Designing a minibinder for a bacterial DUF4124 domain-containing protein

Target sequence: MRYLSLLFFGAFSAQATVYKCDTNGVVEFSQFPCADNAEALDMRPVGTALSGTPGEFRQQVDAVKRRSRFVEFQIAKLEQERTQAVDELKSEQYKLRRSFPRAEELTAIAQKIERTEQRYAERISTERATLRGLQAQVVTLERQYAQTSN

Starting binder: SFEDKFLAVATPAVEIIGKYGKESKTVKNVNRSLFKELIKVDKGKSTFKKLKKVVKRSISSIKKGKVKSKKKILSLLKKMLKVLS

Backbone model:
């Protein structure tokens, strides 16, 4: 995907280096060299008391904010998909009600609507938790930069 | 870059659906068309030029419709258009 929702796994606050390992076609990110072909990534740990120049701090914060905006887009995408799927099912339900339906047909369409709404609610809740984590990272970075800069 | 431009245009659309998405049928229809095209651009199945046309049509639809938050929604749509210019 052109926008990777997870540009990099793990902001390891205690680590300066994250390794990308490819074992049998499975990619893993680790704080340790997890394979002979481990690729060291230049990632700045979230929450590190050390800060570089103001430009480096701004780059760190901007990267987390960019991830946050992408997650916000993903949430909005899921909300639009939910609305469309539910509206389509409600249109089917309306047509069914006008065509002398059996009781089990009415129950089945109502259950399908409820399951559809619940499935989207679960996916959206997961993305909102990710967003809260990213927002907390920004707060942590800004607090730590203020402490080291003063 | 493509990613920075995409997020710059997508962010106002996210605000429209989040703050005004239930306001009226007109706003719901605008959101549907905006997000349909945004998703295509994200997947590489459309262009910023095609998205610009959708934004222009959306501005027209908001101006013509009975929309409670017309000024605020138009401001957000014009931000999208500016990025796409």
């Amino acid at each position: 995907m052109r926008y990777l929702s997870l540009l990099f796994f793990g902001a390891f606050s205690a680590q300066a280096t994250v390794y990308k390992c490819d074992t049998n076609g499975v990619v893993e990110f680790s704080q340790f060299p997890c394979a002979d072909n481990a690729e060291a990534l230049d990632m700045r740990p979230v929450g590190t008391a050390l800060s570089g120049t103001p430009g480096e701090f701004r780059q760190q914060v901007d990267a987390v904010k960019r991830r946050s905006r992408f997650v916000e887009f993903q949430i909005a995408k899921l909300e639009q998909e939910r609305t469309q799927a539910v509206d389509e099912l409600k249109s089917e339900q309306y047509k069914l009600r006008r065509s002398f339906p059996r009781a089990e047909e009415l129950t089945a369409i109502a259950q399908k609507i409820e399951r559809t709404e619940q499935r989207y609610a679960e996916r959206i809740s997961t993305e909102r938790a990710t967003l809260r984590g990213l927002q907390a990272q920004v707060v942590t970075l800004e607090r730590q930069y203020a402490q080291t800069s003063n | 870059s493509f990613e920075d431009k995409f997020l710059a245009v997508a962010t106002p659309a996210v605000e429209i659906i989040g703050k005004y998405g239930k306001e009226s049928k007109t706003v719901k229809n605008v959101n549907r068309s905006l997000f349909k095209e945004l998703i295509k651009v994200d997947k590489g199945k459309s262009t910023f030029k095609k998205l610009k046309k959708v934004v222009k049509r959306s501005i027209s639809s908001i101006k013509k419709g009975k929309v409670k938050s017309k000024k605020k929604i138009l401001s957000l749509l014009k931000k999208m258009l500016k990025v796409l210019s």

All structures and binding effects here are computational predictions, with no experimental measurements behind them.

1. What happens to predicted affinity when A10E+L38E is introduced into the starting binder, our first parent sequence? Result: It falls. Binder A10 and L38 both pack against target F73. As glutamates, they form salt bridges in a different pose, E10 with target K112 and R115, and E38 with K112. Charged side chains probably make poor partners for the F73 ring.

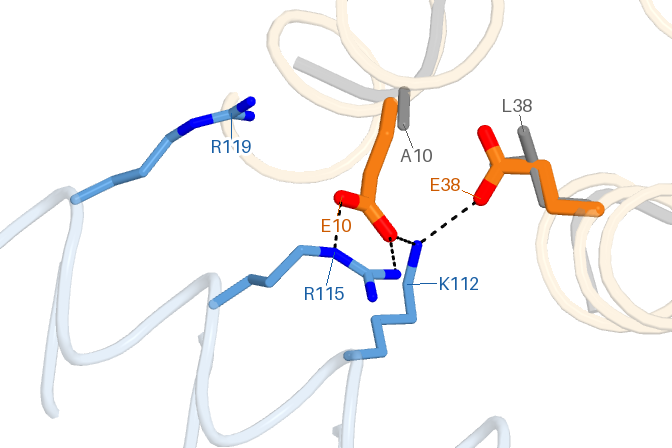
A10E+L38E near target K112, R115 and R119, with the old binder laid onto the new pose; old side chains are gray, new ones orange and target residues blue. Dashes in these pictures mark polar contacts in a single prediction; the description keeps to bonds found in a majority of the models.

2. True or false: F2V+A10V is predicted to bind less tightly than the parent sequence? Result: True, by a wide margin. Binder F2 rests on target R2, and A10 on target F73, but the variant has no reliable placement. Valine may be too bulky at position 10, though the pair leaves the cause open.

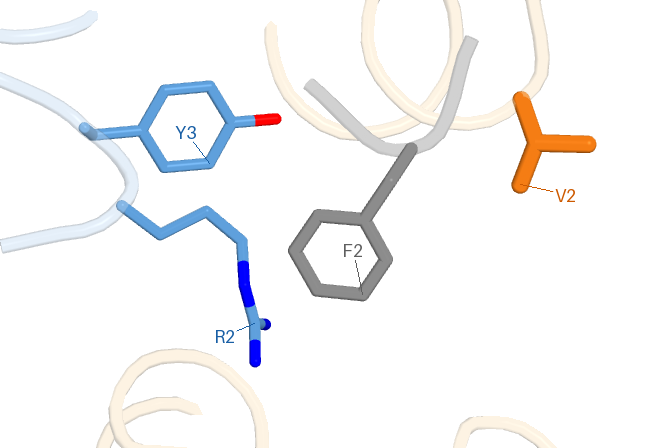
F2V near target R2 and Y3, overlaid on the parent's pose.

3. Is L38Q+K43Q worse at binding in the model than the parent sequence? Result: Yes, much worse. No convincing complex emerges. Binder K43 has no stable contact to lose, so suspicion falls on the polar glutamine replacing L38 against target F73.

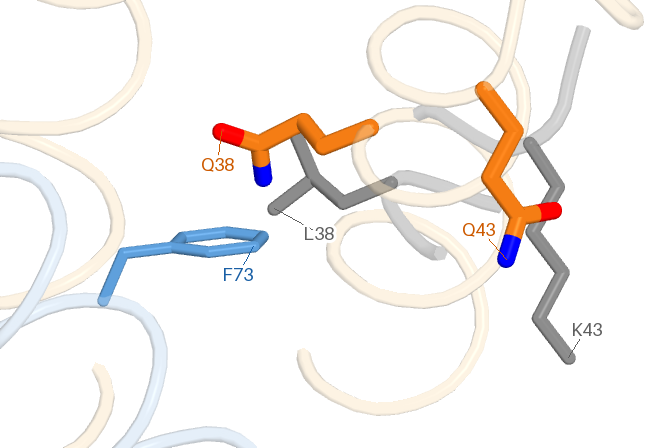
L38Q+K43Q with target F73.

4. Does V14G cost us any predicted binding? Result: Yes, a great deal. Binder V14, in helix 1, sits against target E72, F73 and A76, and without it the pose becomes uncertain. Glycine removes that packing surface and may also destabilize the helix.

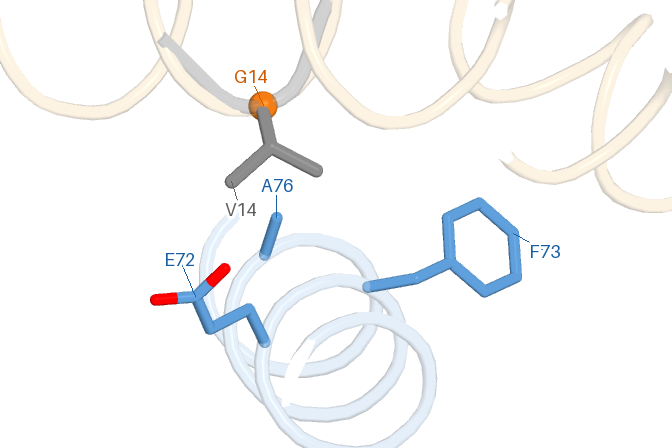
V14G near target E72, F73 and A76, overlaid on the parent's pose.

5. Suppose L7N+T11N were introduced: what would happen to binding? Result: It would be expected to weaken sharply. Binder L7 lies against target F70 and the long side chains of R66 and R69, while T11 only grazes R69. The variant finds no dependable pose, plausibly because asparagine cannot replace leucine's nonpolar surface.

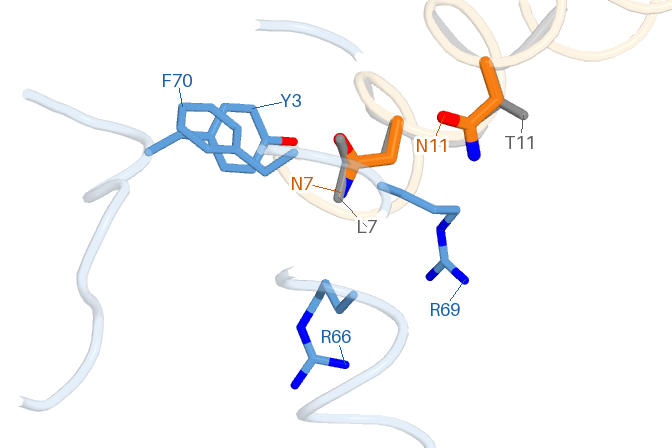
L7N+T11N near target Y3, R66, R69 and F70, overlaid on the parent's pose.

6. In the model, does F6H tighten or loosen the complex? Result: It loosens it greatly. Binder F6 packs against target F73, and the histidine variant cannot be placed with confidence. Histidine is aromatic but more polar, suggesting that a ring alone is not enough here.

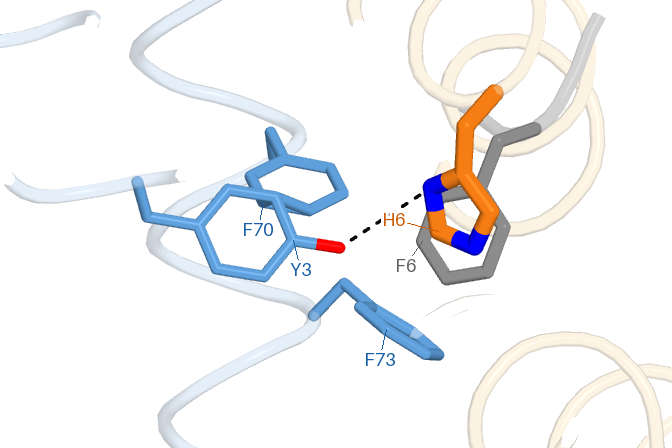
F6H with target Y3, F70 and F73.

7. What happens to computed affinity with E3D+F6S? Result: It drops steeply. Again there is no trustworthy pose. Binder E3 has no consistent target contact, so the likelier cause is a small, polar serine replacing F6 against target F73.

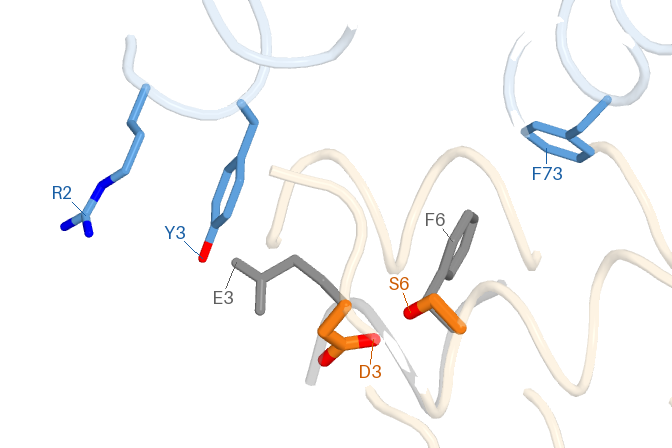
E3D+F6S with target R2, Y3 and F73.

8. True or false: L7K+I39M binds less tightly in the model than the parent sequence? Result: True, far less tightly. No pose is convincing. Lysine would put a positive charge where binder L7 meets target R66 and R69, which may repel it. However, I39 in binder helix 2 also touches target K77, so either mutation could contribute.

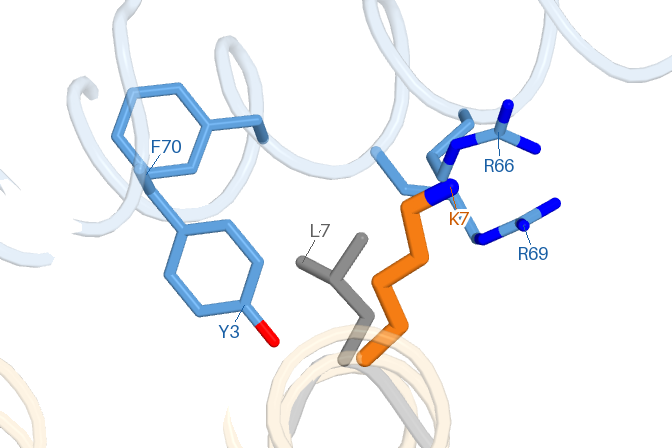
L7K near target Y3, R66, R69 and F70, overlaid on the parent's pose.

9. Is I17N predicted to be worse at binding than the parent sequence? Result: No, it is better. Binder I17 simply packs against target Q80, whereas asparagine hydrogen-bonds to both E79 and Q80. That polar match appears to outweigh a lost contact between binder F35 and target K77. The I17N variant becomes the parent sequence.

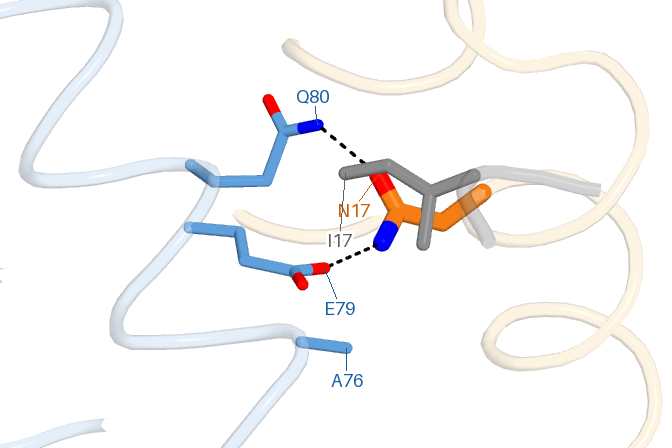
I17N with target A76, E79 and Q80.

10. Does F2L cost us anything in predicted binding? Result: No, it roughly holds. In this parent, binder F2 has no lasting contact, and leucine only brushes target L4. Binder E3 loses its contact with L4, apparently at little cost. The parent sequence stays.

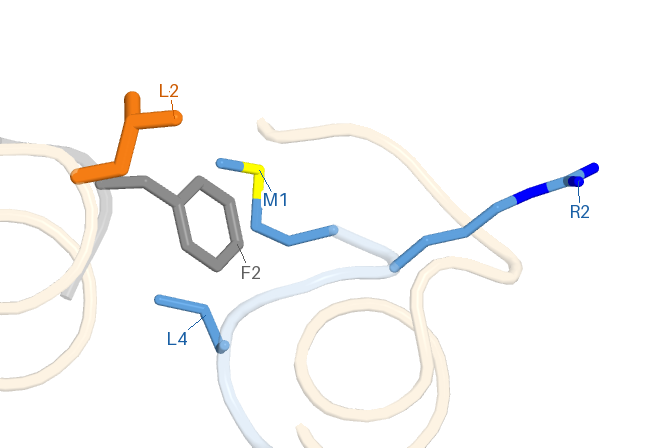
F2L with target M1, R2 and L4.

11. Suppose we introduced L38F: how would binding respond? Result: It is predicted to weaken. Like leucine, phenylalanine at this helix 2 position packs against target F73. Binder E3 loses target L4, but that also happened harmlessly in round 10, so the contacts do not explain the decline.

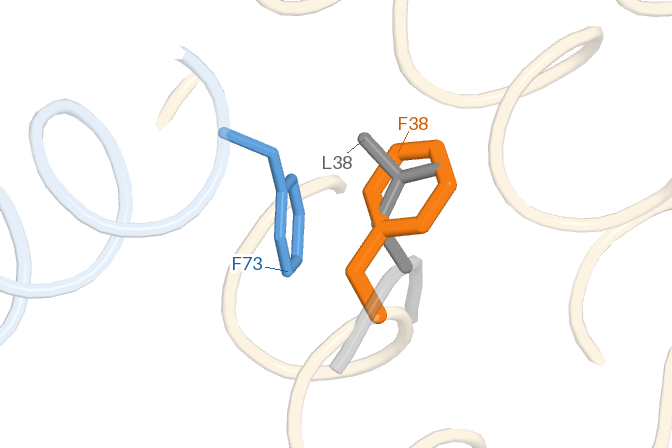
L38F with target F73.

12. Does V14F tighten or loosen the modelled complex? Result: It loosens it severely. Binder V14's packing against target E72, F73 and A76 gives way to an uncertain pose. Since glycine also fared badly, the space seems to suit something near valine's size.

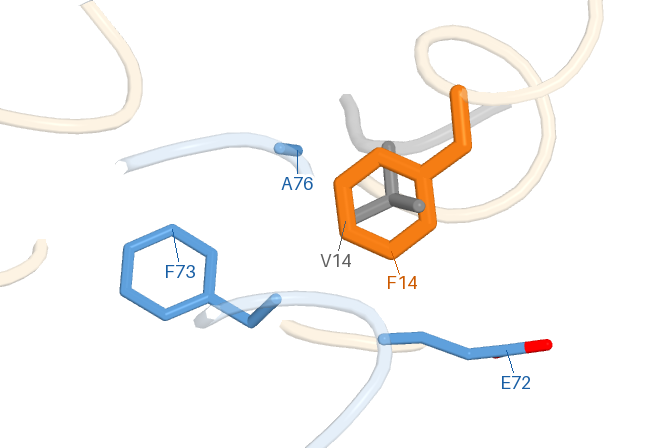
V14F with target E72, F73 and A76.

13. What does F2M do to predicted affinity? Result: It holds about steady. Methionine lightly touches target R2, where binder F2 had no stable contact. Position 2 seems to contribute little, and the parent sequence is kept.

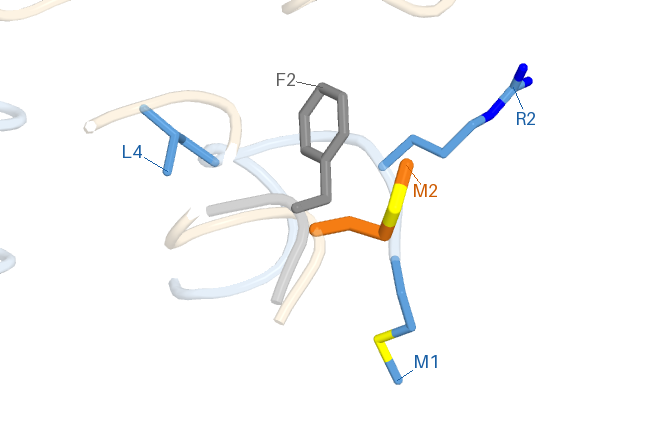
F2M with target M1, R2 and L4.

14. True or false: T11W is expected to bind less tightly than the parent sequence? Result: True, and the loss is large. Binder T11 only skims target R69, while tryptophan packs against R69 and E72. But binder V14 loses target A76, and E3 loses target L4. The bulky ring may gain its contacts by pushing helix 1 out of place.

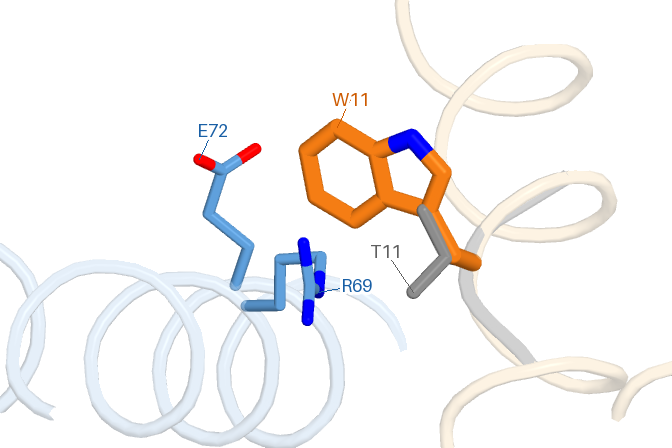
T11W with target R69 and E72, the old binder laid onto the new pose.

15. Is F6Y+F35H a worse binder in the model than the parent sequence? Result: Yes, far worse. Binder F6 contacts target L4 and F73, and F35 spans target F73, A76 and Q80. The variant has no credible pose. Both mutations add polarity beside F73, a plausible cause, but their effects cannot be separated.

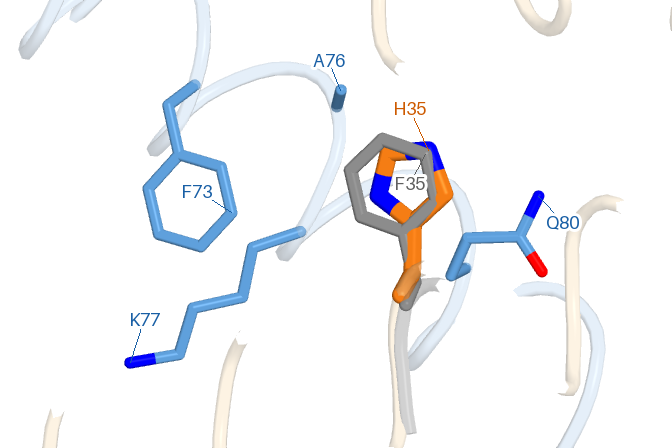
F35H near target F73, A76, K77 and Q80, overlaid on the parent's pose.

16. Does L7N on its own cost us predicted binding? Result: Yes, heavily. Binder L7's packing against target R66, R69 and F70 is replaced by no reliable pose at all. This isolates one half of round 5, albeit in a newer parent, and suggests that position 7 needs a hydrophobic side chain.

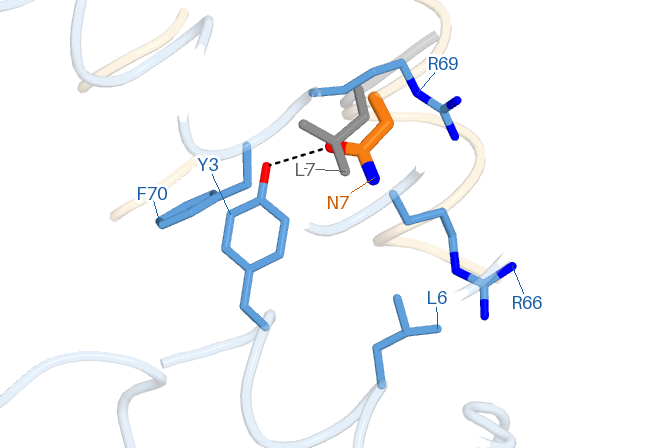
L7N with target Y3, L6, R66, R69 and F70.

17. Suppose D4E were introduced: what would binding do? Result: The prediction shows little change. Binder D4 forms a salt bridge with target R66, which the longer glutamate only grazes, and binder E3 loses target L4. Neither contact appears essential, and the parent sequence stays.

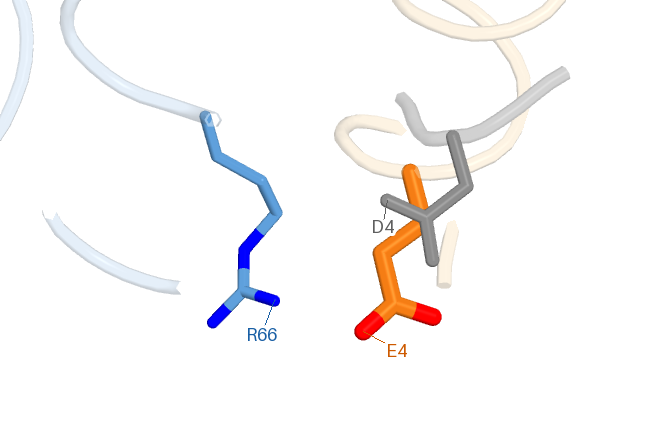
D4E with target R66.

18. In the model, does F6L+V14T tighten or loosen the complex? Result: It tightens it. At binder position 6, leucine keeps target F73 but gives up L4. At position 14, threonine, close to valine in shape, keeps target E72 and A76 but gives up F73. Elsewhere, binder N17 now packs against target A76, F35 regains target K77, and binder D42 forms a salt bridge with K77. The binder may be seating more snugly, though neither mutation can be credited alone. Both join I17N in the parent sequence.

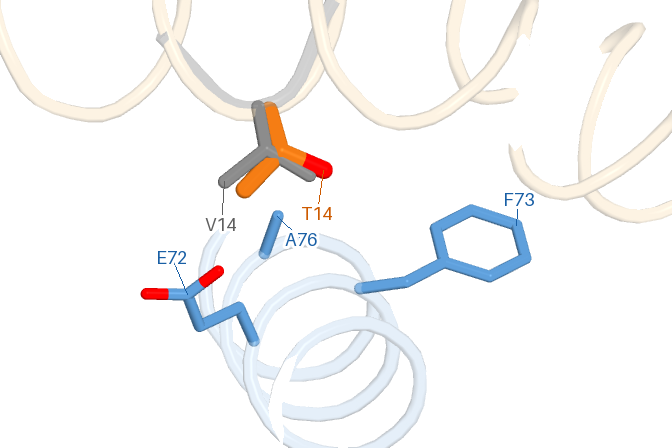
V14T with target E72, F73 and A76.

19. What happens to predicted affinity with D4E+N17G? Result: It falls sharply. Binder D4's salt bridge with target R66 again fades to a light touch. Glycine loses N17's packing against target A76 and its hydrogen bonds to E79 and Q80. D4E alone changed little in the previous parent, so N17G is the probable cause.

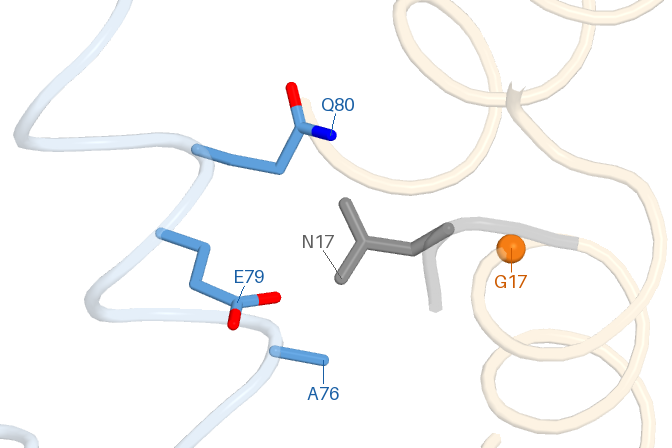
N17G with target A76, E79 and Q80.

The best design is the round 18 variant, carrying F6L+V14T+I17N. It is predicted to bind far better than the starting binder, with a confidently modelled interface.

Final binder: SFEDKLLAVATPATEINGKYGKESKTVKNVNRSLFKELIKVDKGKSTFKKLKKVVKRSISSIKKGKVKSKKKILSLLKKMLKVLS

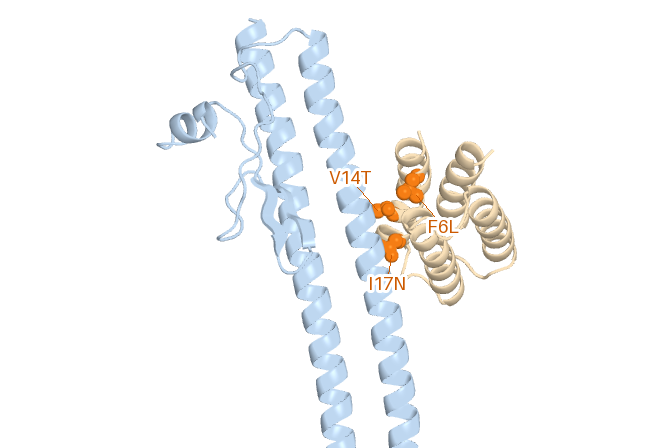
The whole final complex, with the target pale blue, the binder pale orange and side chains that differ from the start as orange spheres.

So what does this target want? The predictions favor nonpolar side chains around target F73, supplied by binder L6 and A10 in helix 1 and F35 and L38 in helix 2. Binder L7 adds hydrophobic packing against target R69 and F70. Position 14 suits a compact, branched residue, valine or threonine, against target E72 and A76.

Around that core, the predictions favor asparagine at binder position 17, hydrogen-bonding to target E79 and Q80. Target K77 is met by packing from binder F35 and I39 and a salt bridge from D42. Binder D4's salt bridge with target R66 seems dispensable, and position 2 accepts phenylalanine, leucine or methionine about equally.

The predictions argue against polar or charged replacements at binder positions 6, 7, 10, 35 and 38, though much of that evidence comes from paired mutations. They also disfavor glycine at 14 and probably at 17, and large aromatic rings at 11, 14 and 38, even when the ring adds contacts.